A lysine, its long hydrocarbon stem tipped with a positive charge, stands amid the leucines and isoleucines of an extended helical site on a FlgN family protein from Caldicellulosiruptor. This protein is the target of a 91-residue minibinder.

Target sequence: MNQDVNSIIEILEKEHNILKEILELCHSKTKFIVENNISALIGQATIEKQKAEEINKLEDLRQGLIAKISNGKSIEITSLDNLVEFCEGKQKQKLIDIKNSISKVVSEIKRVNDLNLRLIQSSLEYIDFMTNLISSYFTDDTTYQKDGQNKITKKNLFDVKL

Starting binder sequence: SDEAIAALLEMGKDPDASNAEMLRVMREVFGPAMSPRQRREFEEIERAQRAARSPGEEPRVSLRIIRLVLELYRDILGRALRSLARFLGLR

Modelled complex:
């Protein structure tokens, strides 16, 4: 019983550590987005996918331990708060502390991921705007060709590339 | 597979890795996680990459790849965290 609760705490601590690693990778993505470093972003996403798979495995173990405790005590445990009601002292405090720590890291991961997606969407909108502007500039010019001087003051915007 | 994962990690170290090779390996590693909409977007990106003939077309293809990768990661992580979030009472 106490051993099974300690095992749940160990699983949650492992999940917390993986989530902290994921948060560090999320912060690094902002840099790679600004640098347009696609290969680095794909490499990071691959690492993050592997870490998400580790969390899936740990969740399977945790669910199994919760089921074991529930059957052993003929009670239904469906949440951490429910489990805490049957714990005292050091175990109870560890569960409360790890819940708060995980909650904080998950919230930060969501915030940084949303920021990175918004940055990419804004960059795509900027490229589409500039592409349309350039197309409009050259389309405007087509109605005046064949009228004489075709070299008048217009400049080729593509000369400013790279 | 472990080989495809290793290939993507090595490509992450090479700033000159081609979009075509990255897309090929992404299909293997991330393909199972794609929704129907994401798979259609991925296939459109593949077609755009093959059709790209000028420097102006490559930046848009690259940003579409990045957006899709970030969406796929968010979805994969969200699914992995679903049971944990439910257990902890998180949204």
């Amino acid at each position: 019983m106490n051993q099974d609760v300690n095992s749940i705490i160990e699983i949650l601590e492992k999940e917390h550590n993986i989530l902290k690693e994921i948060l560090e990778l999320c912060h690094s993505k902002t840099k790679f987005i600004v640098e347009n470093n696609i290969s680095a972003l794909i490499g990071q996403a691959t690492i993050e996918k592997q870490k998400a798979e580790e969390i899936n495995k740990l969740e399977d173990l945790r669910q199994g331990l919760i089921a074991k405790i529930s059957n052993g005590k003929s009670i239904e445990i469906t949440s951490l708060d429910n489990l805490v009601e049957f714990c005292e002292g050091k175990q109870k405090q560890k569960l409360i502390d790890i819940k708060n720590s995980i909650s904080k890291v998950v919230s930060e991961i969501k915030r940084v991921n949303d920021l990175n997606l918004r940055l990419i969407q804004s960059s795509l909108e900027y490229i589409d705007f500039m592409t349309n502007l350039i197309s409009s500039y050259f389309t405007d010019d087509t109605t005046y060709q064949k009228d004489g001087q075709n070299k008048i003051t217009k400049k080729n915007l593509f000369d400013v590339k790279l | 597979s472990d080989e495809a994962i290793a290939a993507l990690l090595e490509m992450g170290k090479d700033p000159d890795a081609s979009n075509a090779e990255m897309l090929r390996v992404m299909r293997e590693v991330f393909g199972p996680a794609m929704s129907p909409r994401q798979r259609r977007e991925f296939e459109e990106i593949e077609r755009a990459q093959r059709a790209a003939r000028s420097p102006g077309e490559e930046p848009r293809v690259s940003l579409r790849i990045i957006r899709l990768v970030l969406e796929l990661y968010r979805d994969i992580l969200g699914r992995a965290l679903r049971s944990l979030a439910r257990f902890l009472g998180l949204r």

All structures and binding effects described here are computed, and none is measured in the laboratory.

The binder's first two helices cover the target from I38 to that lysine, K49. Its long fourth helix runs from the target's L124 and D128, past L117 and L19, to R62 and the loop beside L80. Each variant is made from the best design so far and compared with it, and its mutations carry forward only if it ranks better. Mutations always refer to the binder.

The first variant, F87L, leaves predicted affinity about the same. Near the end of the fourth helix, the phenylalanine rests against the target's R62, I66, S79 and L80. Leucine keeps these contacts except I66, along with a backbone hydrogen bond to L80, while binder L84 slips off target E15. An aromatic ring appears unnecessary here.

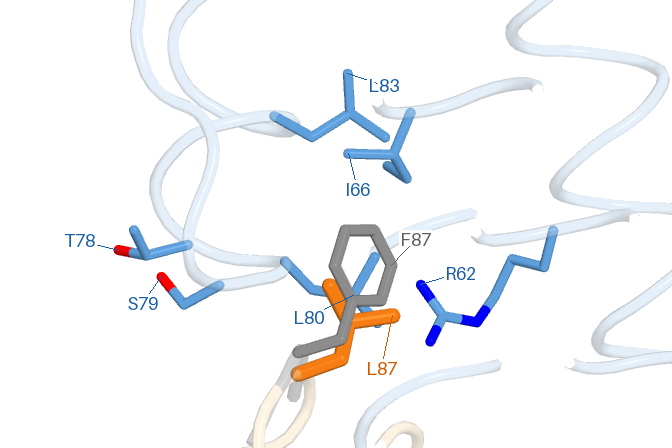
F87L beside target R62, I66, S79 and L80, with the old side chain in gray, the new one in orange and target residues in blue. The close-ups each come from a single predicted structure, whose polar contacts are dashed; the discussion ignores those that don't recur across predictions.

Together, D14S, I65L and E71D rank level with the starting design. Loop position 14 bonds to target S39 through its backbone, which serine can do as well as aspartate. In the fourth helix, position 65 only grazes target I38 and I42, and position 71 only grazes L117, before and after these conservative changes. Binder Y73 loses contact with target N113 at no evident cost.

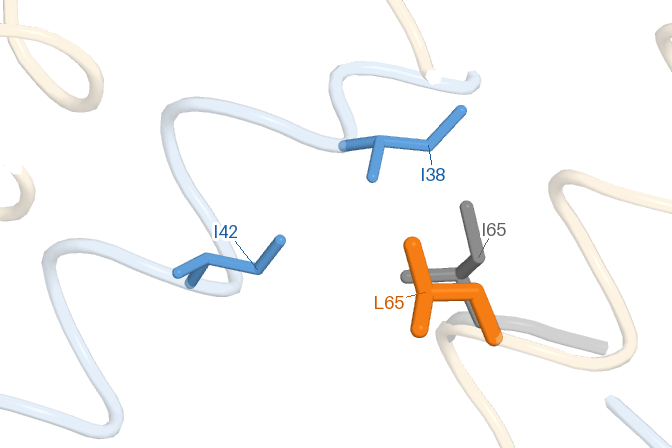
I65L near target I38 and I42.

Combining M22Q, L81S and F87D has no clear effect on predicted binding. In the second helix, glutamine retains methionine's contacts with target I38 and I42 and hydrogen-bonds to S39. Serine at 81 gives up leucine's packing against target L19 and I55, whereas aspartate at 87 trades some packing for a salt bridge to target R62. The first helix also loses contact with target T46 and I47. Polar gains may offset hydrophobic losses.

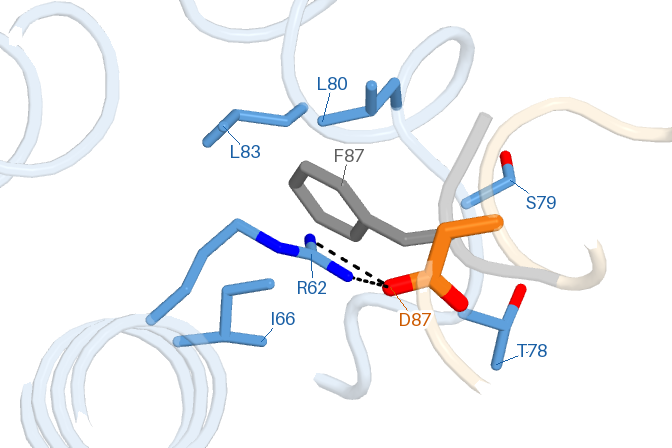
F87D among target R62, I66, S79 and L80.

The pair A33D and I66A is predicted to boost binding, and this variant becomes the best design so far. Alanine 33, in the second helix, has no stable partner, but aspartate forms a salt bridge with target K49. At binder position 66, alanine still meets target I38 and L41 but lacks isoleucine's reach to I120. Nearby, binder I65 and V69 gain contacts with target I42 and L41, respectively, although Y73 and R74 lose theirs with N113 and L117. Charge pairing, a closer fit or both could explain the gain, since neither mutation is tested alone.

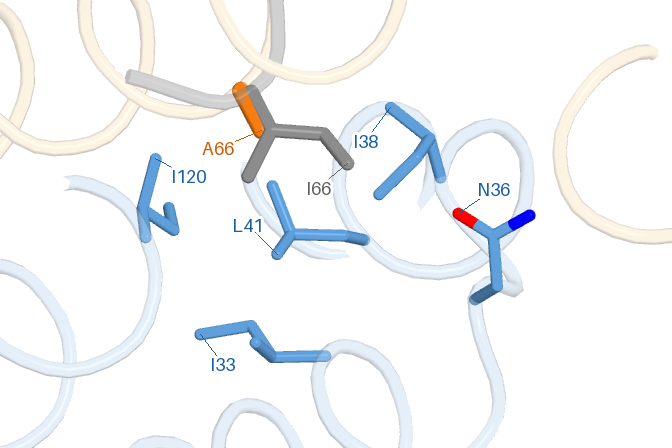
I66A facing target I38, L41 and I120.

With those mutations in place, L70Y and L90S leave the ranking essentially unchanged. Leucine 70 lies against target L41, N116, L117 and I120. Tyrosine preserves this packing, extends it to K29 and N113, and hydrogen-bonds to N113 and N116. In the binder's tail, however, serine loses the contact that L90 makes with target S103. The effects may cancel, or both may be small.

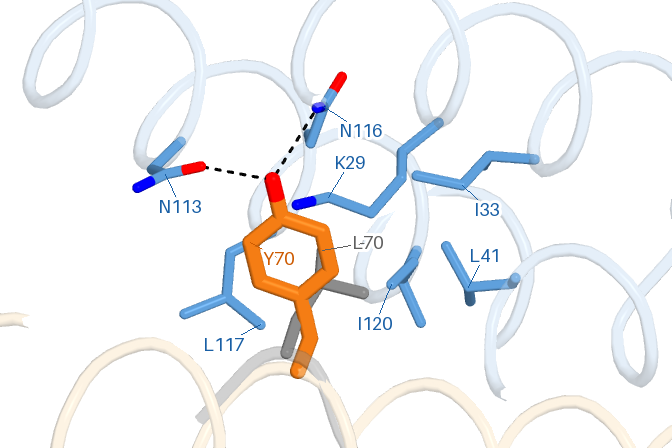
L70Y surrounded by target K29, L41, N113, N116, L117 and I120.

E71L is predicted neither to improve nor to impair binding. The glutamate scarcely reaches target L117, while leucine packs against it, a sensible hydrophobic match. Elsewhere, binder V69 parts from target L41, and A80 replaces L81 against target I55. The added contact may be too peripheral to matter.

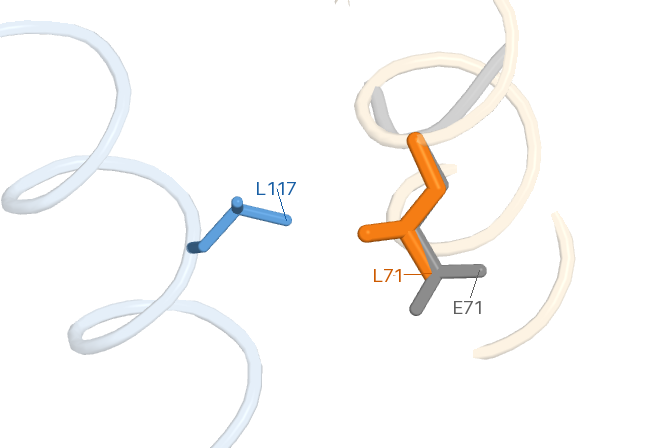
E71L next to target L117.

Predicted affinity holds steady with P59E. At the beginning of the fourth helix, proline only brushes target I127, and the longer glutamate lies against it. Its charge finds no steady partner, which may be why the closer contact brings no clear benefit.

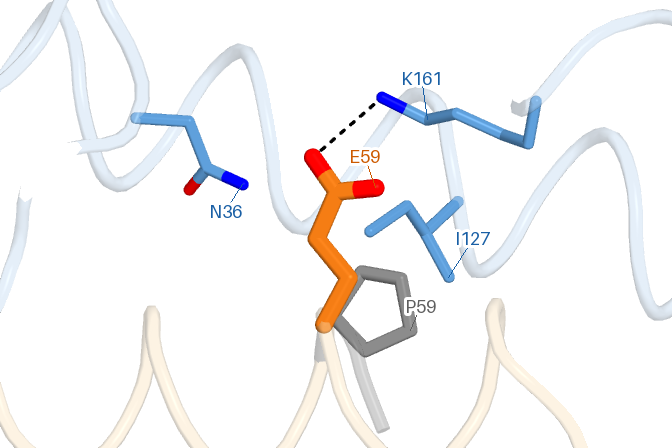
P59E with target N36, I127 and K161.

The variant carrying V29E, R64M and R67Y ranks alongside the best design so far. Glutamate 29 keeps valine's backbone hydrogen bond to target K49 and adds packing against T46. Position 64 stays at the fringe of target L124. Arginine 67 lies across target I120 and L124 and hydrogen-bonds to Q121, whereas tyrosine contacts L117 and I120 without that bond. The variant seems to exchange one set of contacts for another of similar worth.

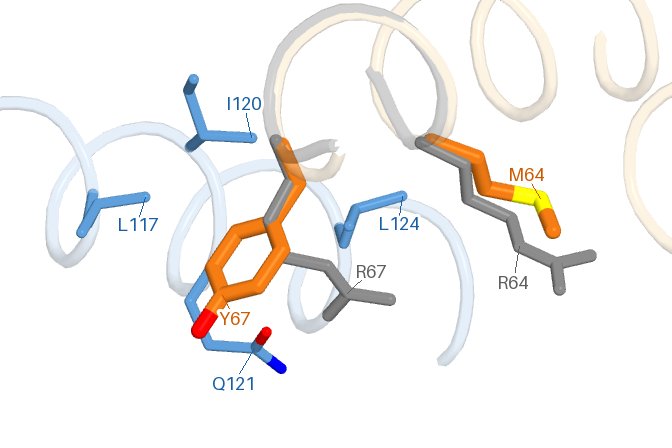
R67Y and R64M opposite target L117, I120, Q121 and L124.

R91N, at the binder's last residue, makes little difference to predicted binding. Arginine makes a backbone hydrogen bond to target K110, while asparagine hardly meets that lysine. Chain ends are often mobile, so a bond here plausibly contributes little.

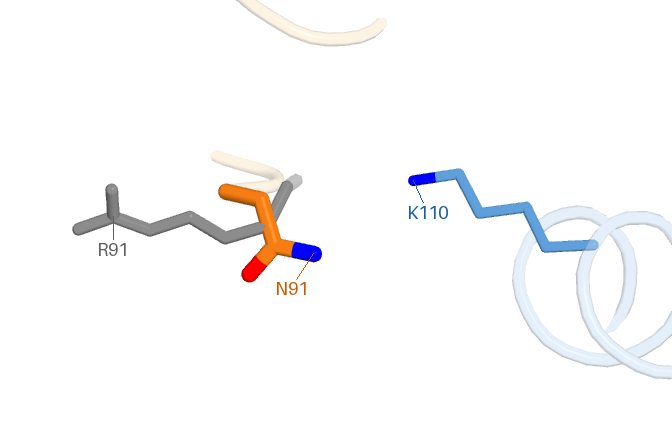
R91N near target K110.

F30Y, L81P and R91M together are predicted to impair binding. Phenylalanine 30 rests on target A45 and K49, but tyrosine shifts to I42 and A45. Proline 81 loses leucine's packing against target L19 and I55, and methionine 91 loses the bond to K110. Binder I76 and A80 also separate from target K49 and A52.

Proline is the leading suspect, because it lacks the backbone amide hydrogen needed within a helix. The earlier serine at 81 loses the same packing in a variant that holds its rank, which suggests that helix distortion matters more than the missing side chain. The other mutations cannot be excluded, however.

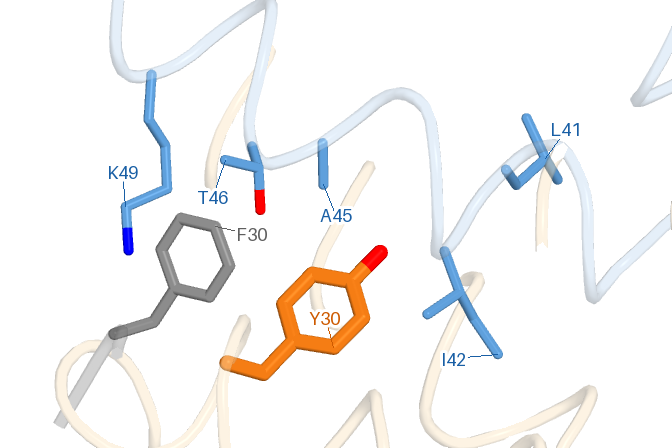
F30Y beside target I42, A45 and K49.

M22Q, R37E and F87D leave predicted affinity where it stands. Glutamine 22 covers target I38, S39 and I42 as methionine does, and adds a hydrogen bond to S39. Position 37, in the third helix, has no lasting target contact with either charge. Aspartate 87 again pairs with target R62 but abandons much of the ring's packing, and binder L84 loses packing against target E15 and E59. The new polar bonds may simply compensate.

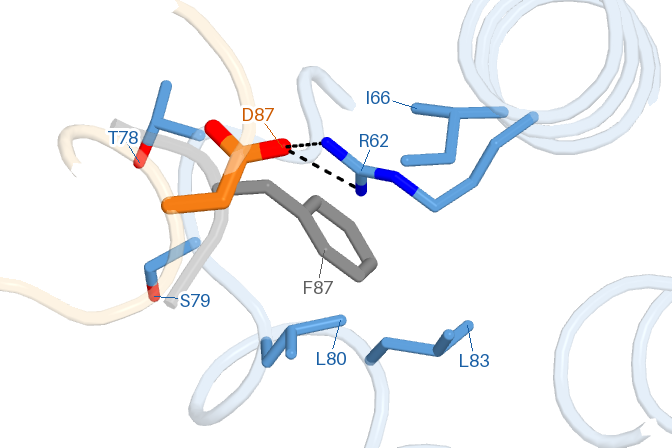
F87D with target R62, S79 and L80.

On its own, F87D also ranks about the same. The ring's packing against target R62, I66 and L80 gives way to a salt bridge with R62, while the S79 contact and the backbone bond to L80 persist. Because this patch offers both a charge and a hydrophobic surface, it appears to accept either kind of partner.

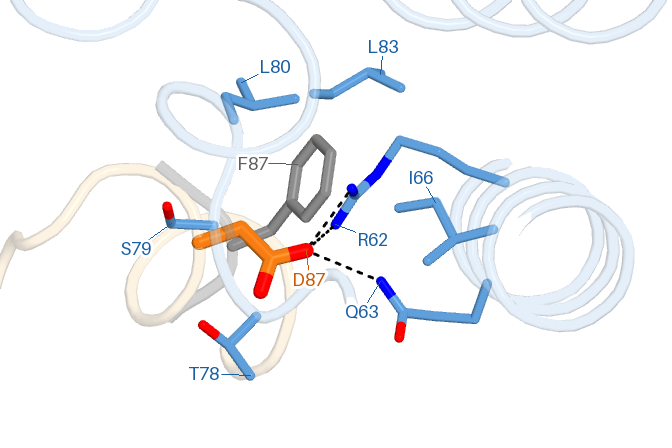
F87D near target R62, Q63, I66 and L80.

With P59E, Y73A and R91N, predicted affinity increases, and all three join A33D and I66A in the best design so far. Glutamate 59 again meets target I127, and asparagine 91 this time retains the backbone bond to K110. Tyrosine 73, midway along the fourth helix, presses against target I22 and E48, whereas alanine only skims K29, A45 and E48. Binder A66 takes over from L70 against target I120.

Since P59E and R91N are each neutral alone in the same background, Y73A is the likely source of the gain, though it may depend on their company. Its reduced contacts do not explain the result. One possibility is that the bulky ring keeps the helix from seating comfortably.

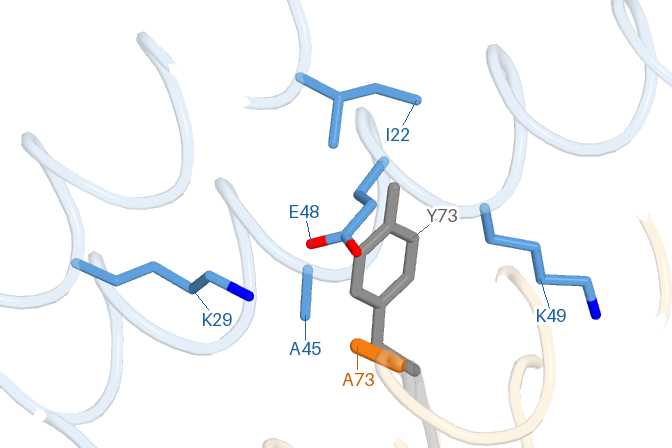
Y73A among target I22, K29, A45 and E48.

Adding S83Q and L84F to this design produces no clear shift in rank. Serine 83 hydrogen-bonds to the target's E59 and Q63, and the longer glutamine loses those bonds. Phenylalanine 84 keeps leucine's contacts with target E15 and E59 and reaches farther, to L12 and I102. Extra hydrophobic packing may balance the lost polar contacts.

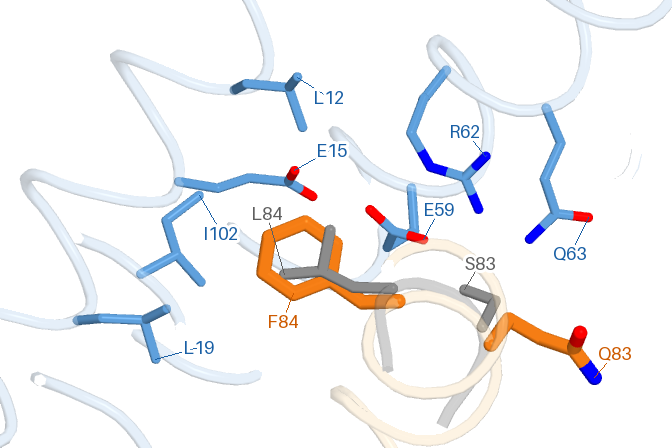
L84F and S83Q with target L12, E15, E59, Q63 and I102.

R37E with F87D is predicted to bind about as well as the best design so far. Position 37 again makes no stable contact, and aspartate 87 makes its familiar exchange of ring packing for a salt bridge to target R62. Binder S83 loses its bond to the target's E59, while L90 gains contact with target V106. The exchange appears even in this background too.

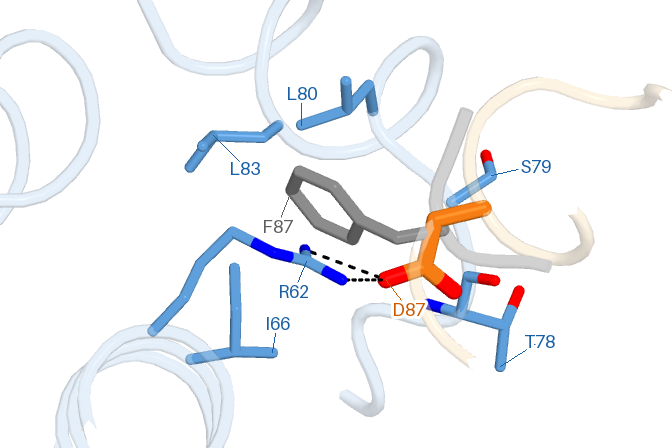
F87D alongside target R62, I66, S79 and L80.

L81M leaves predicted binding much as it is. Leucine contacts target L19 and I55, while the more flexible methionine keeps L19 and turns toward V106. Both side chains find hydrophobic partners, which probably makes them interchangeable here.

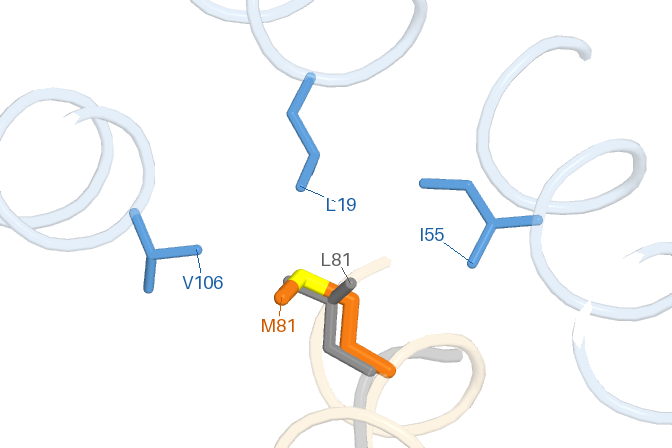
L81M near target L19, I55 and V106.

L8A is predicted to improve binding and is carried forward. In the first helix, leucine touches target I42 and T46. Alanine keeps only T46, but binder M11 now packs against target S39. The gain belongs to this single mutation, and a reasonable inference is that a smaller side chain lets the first helix settle more favorably.

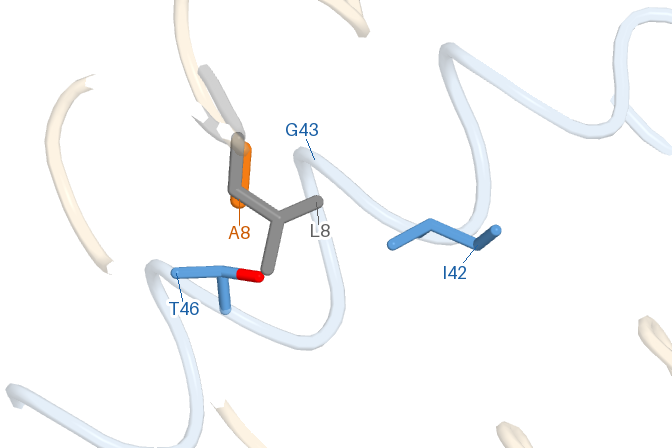
L8A facing target I42, G43 and T46.

This last variant is the best overall. It carries L8A, A33D, P59E, I66A, Y73A and R91N, ranks far better than the starting design, and has a confidently predicted interface.

Final binder sequence: SDEAIAAALEMGKDPDASNAEMLRVMREVFGPDMSPRQRREFEEIERAQRAARSPGEEERVSLRIARLVLELARDILGRALRSLARFLGLN

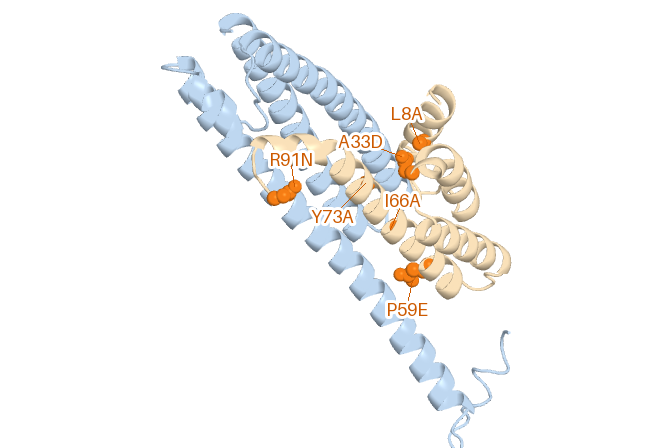
The final complex, with the target in pale blue, the binder in pale orange and side chains that differ from the start as orange spheres.

Against this target, the predictions favor a long, intact helix with a mostly hydrophobic face. Binder L63 and L70 cover the target's L124 and L117, L77 and L81 meet I22, L19 and I55, and L84 and L88 continue toward E15, L80 and I102. On the second helix, binder M22, M26 and F30 cover target I38, I42 and A45. Polar side chains complement this packing: binder D33 pairs with target K49, R60 with D128, R67 with Q121, and S83 with the target's E59 and Q63. Several of these positions are never varied, so their roles rest on the modelled contacts alone.

The predictions also favor small side chains at selected points, with alanine at binder positions 8, 66 and 73. The evidence is direct at 8, indirect at 73, and shared with the acidic residue at 33 in the case of 66. Position 87 accepts phenylalanine, leucine or aspartate, each keeping the backbone bond to target L80, and position 81 accepts leucine or methionine. Variants that add contacts at 70, 71 or 84 bring no clear predicted gain. The features to avoid are a bulky side chain at 8, probably at 73 and possibly at 66, and the combination of F30Y, L81P and R91M, whose most likely liability is a proline inside the main binding helix.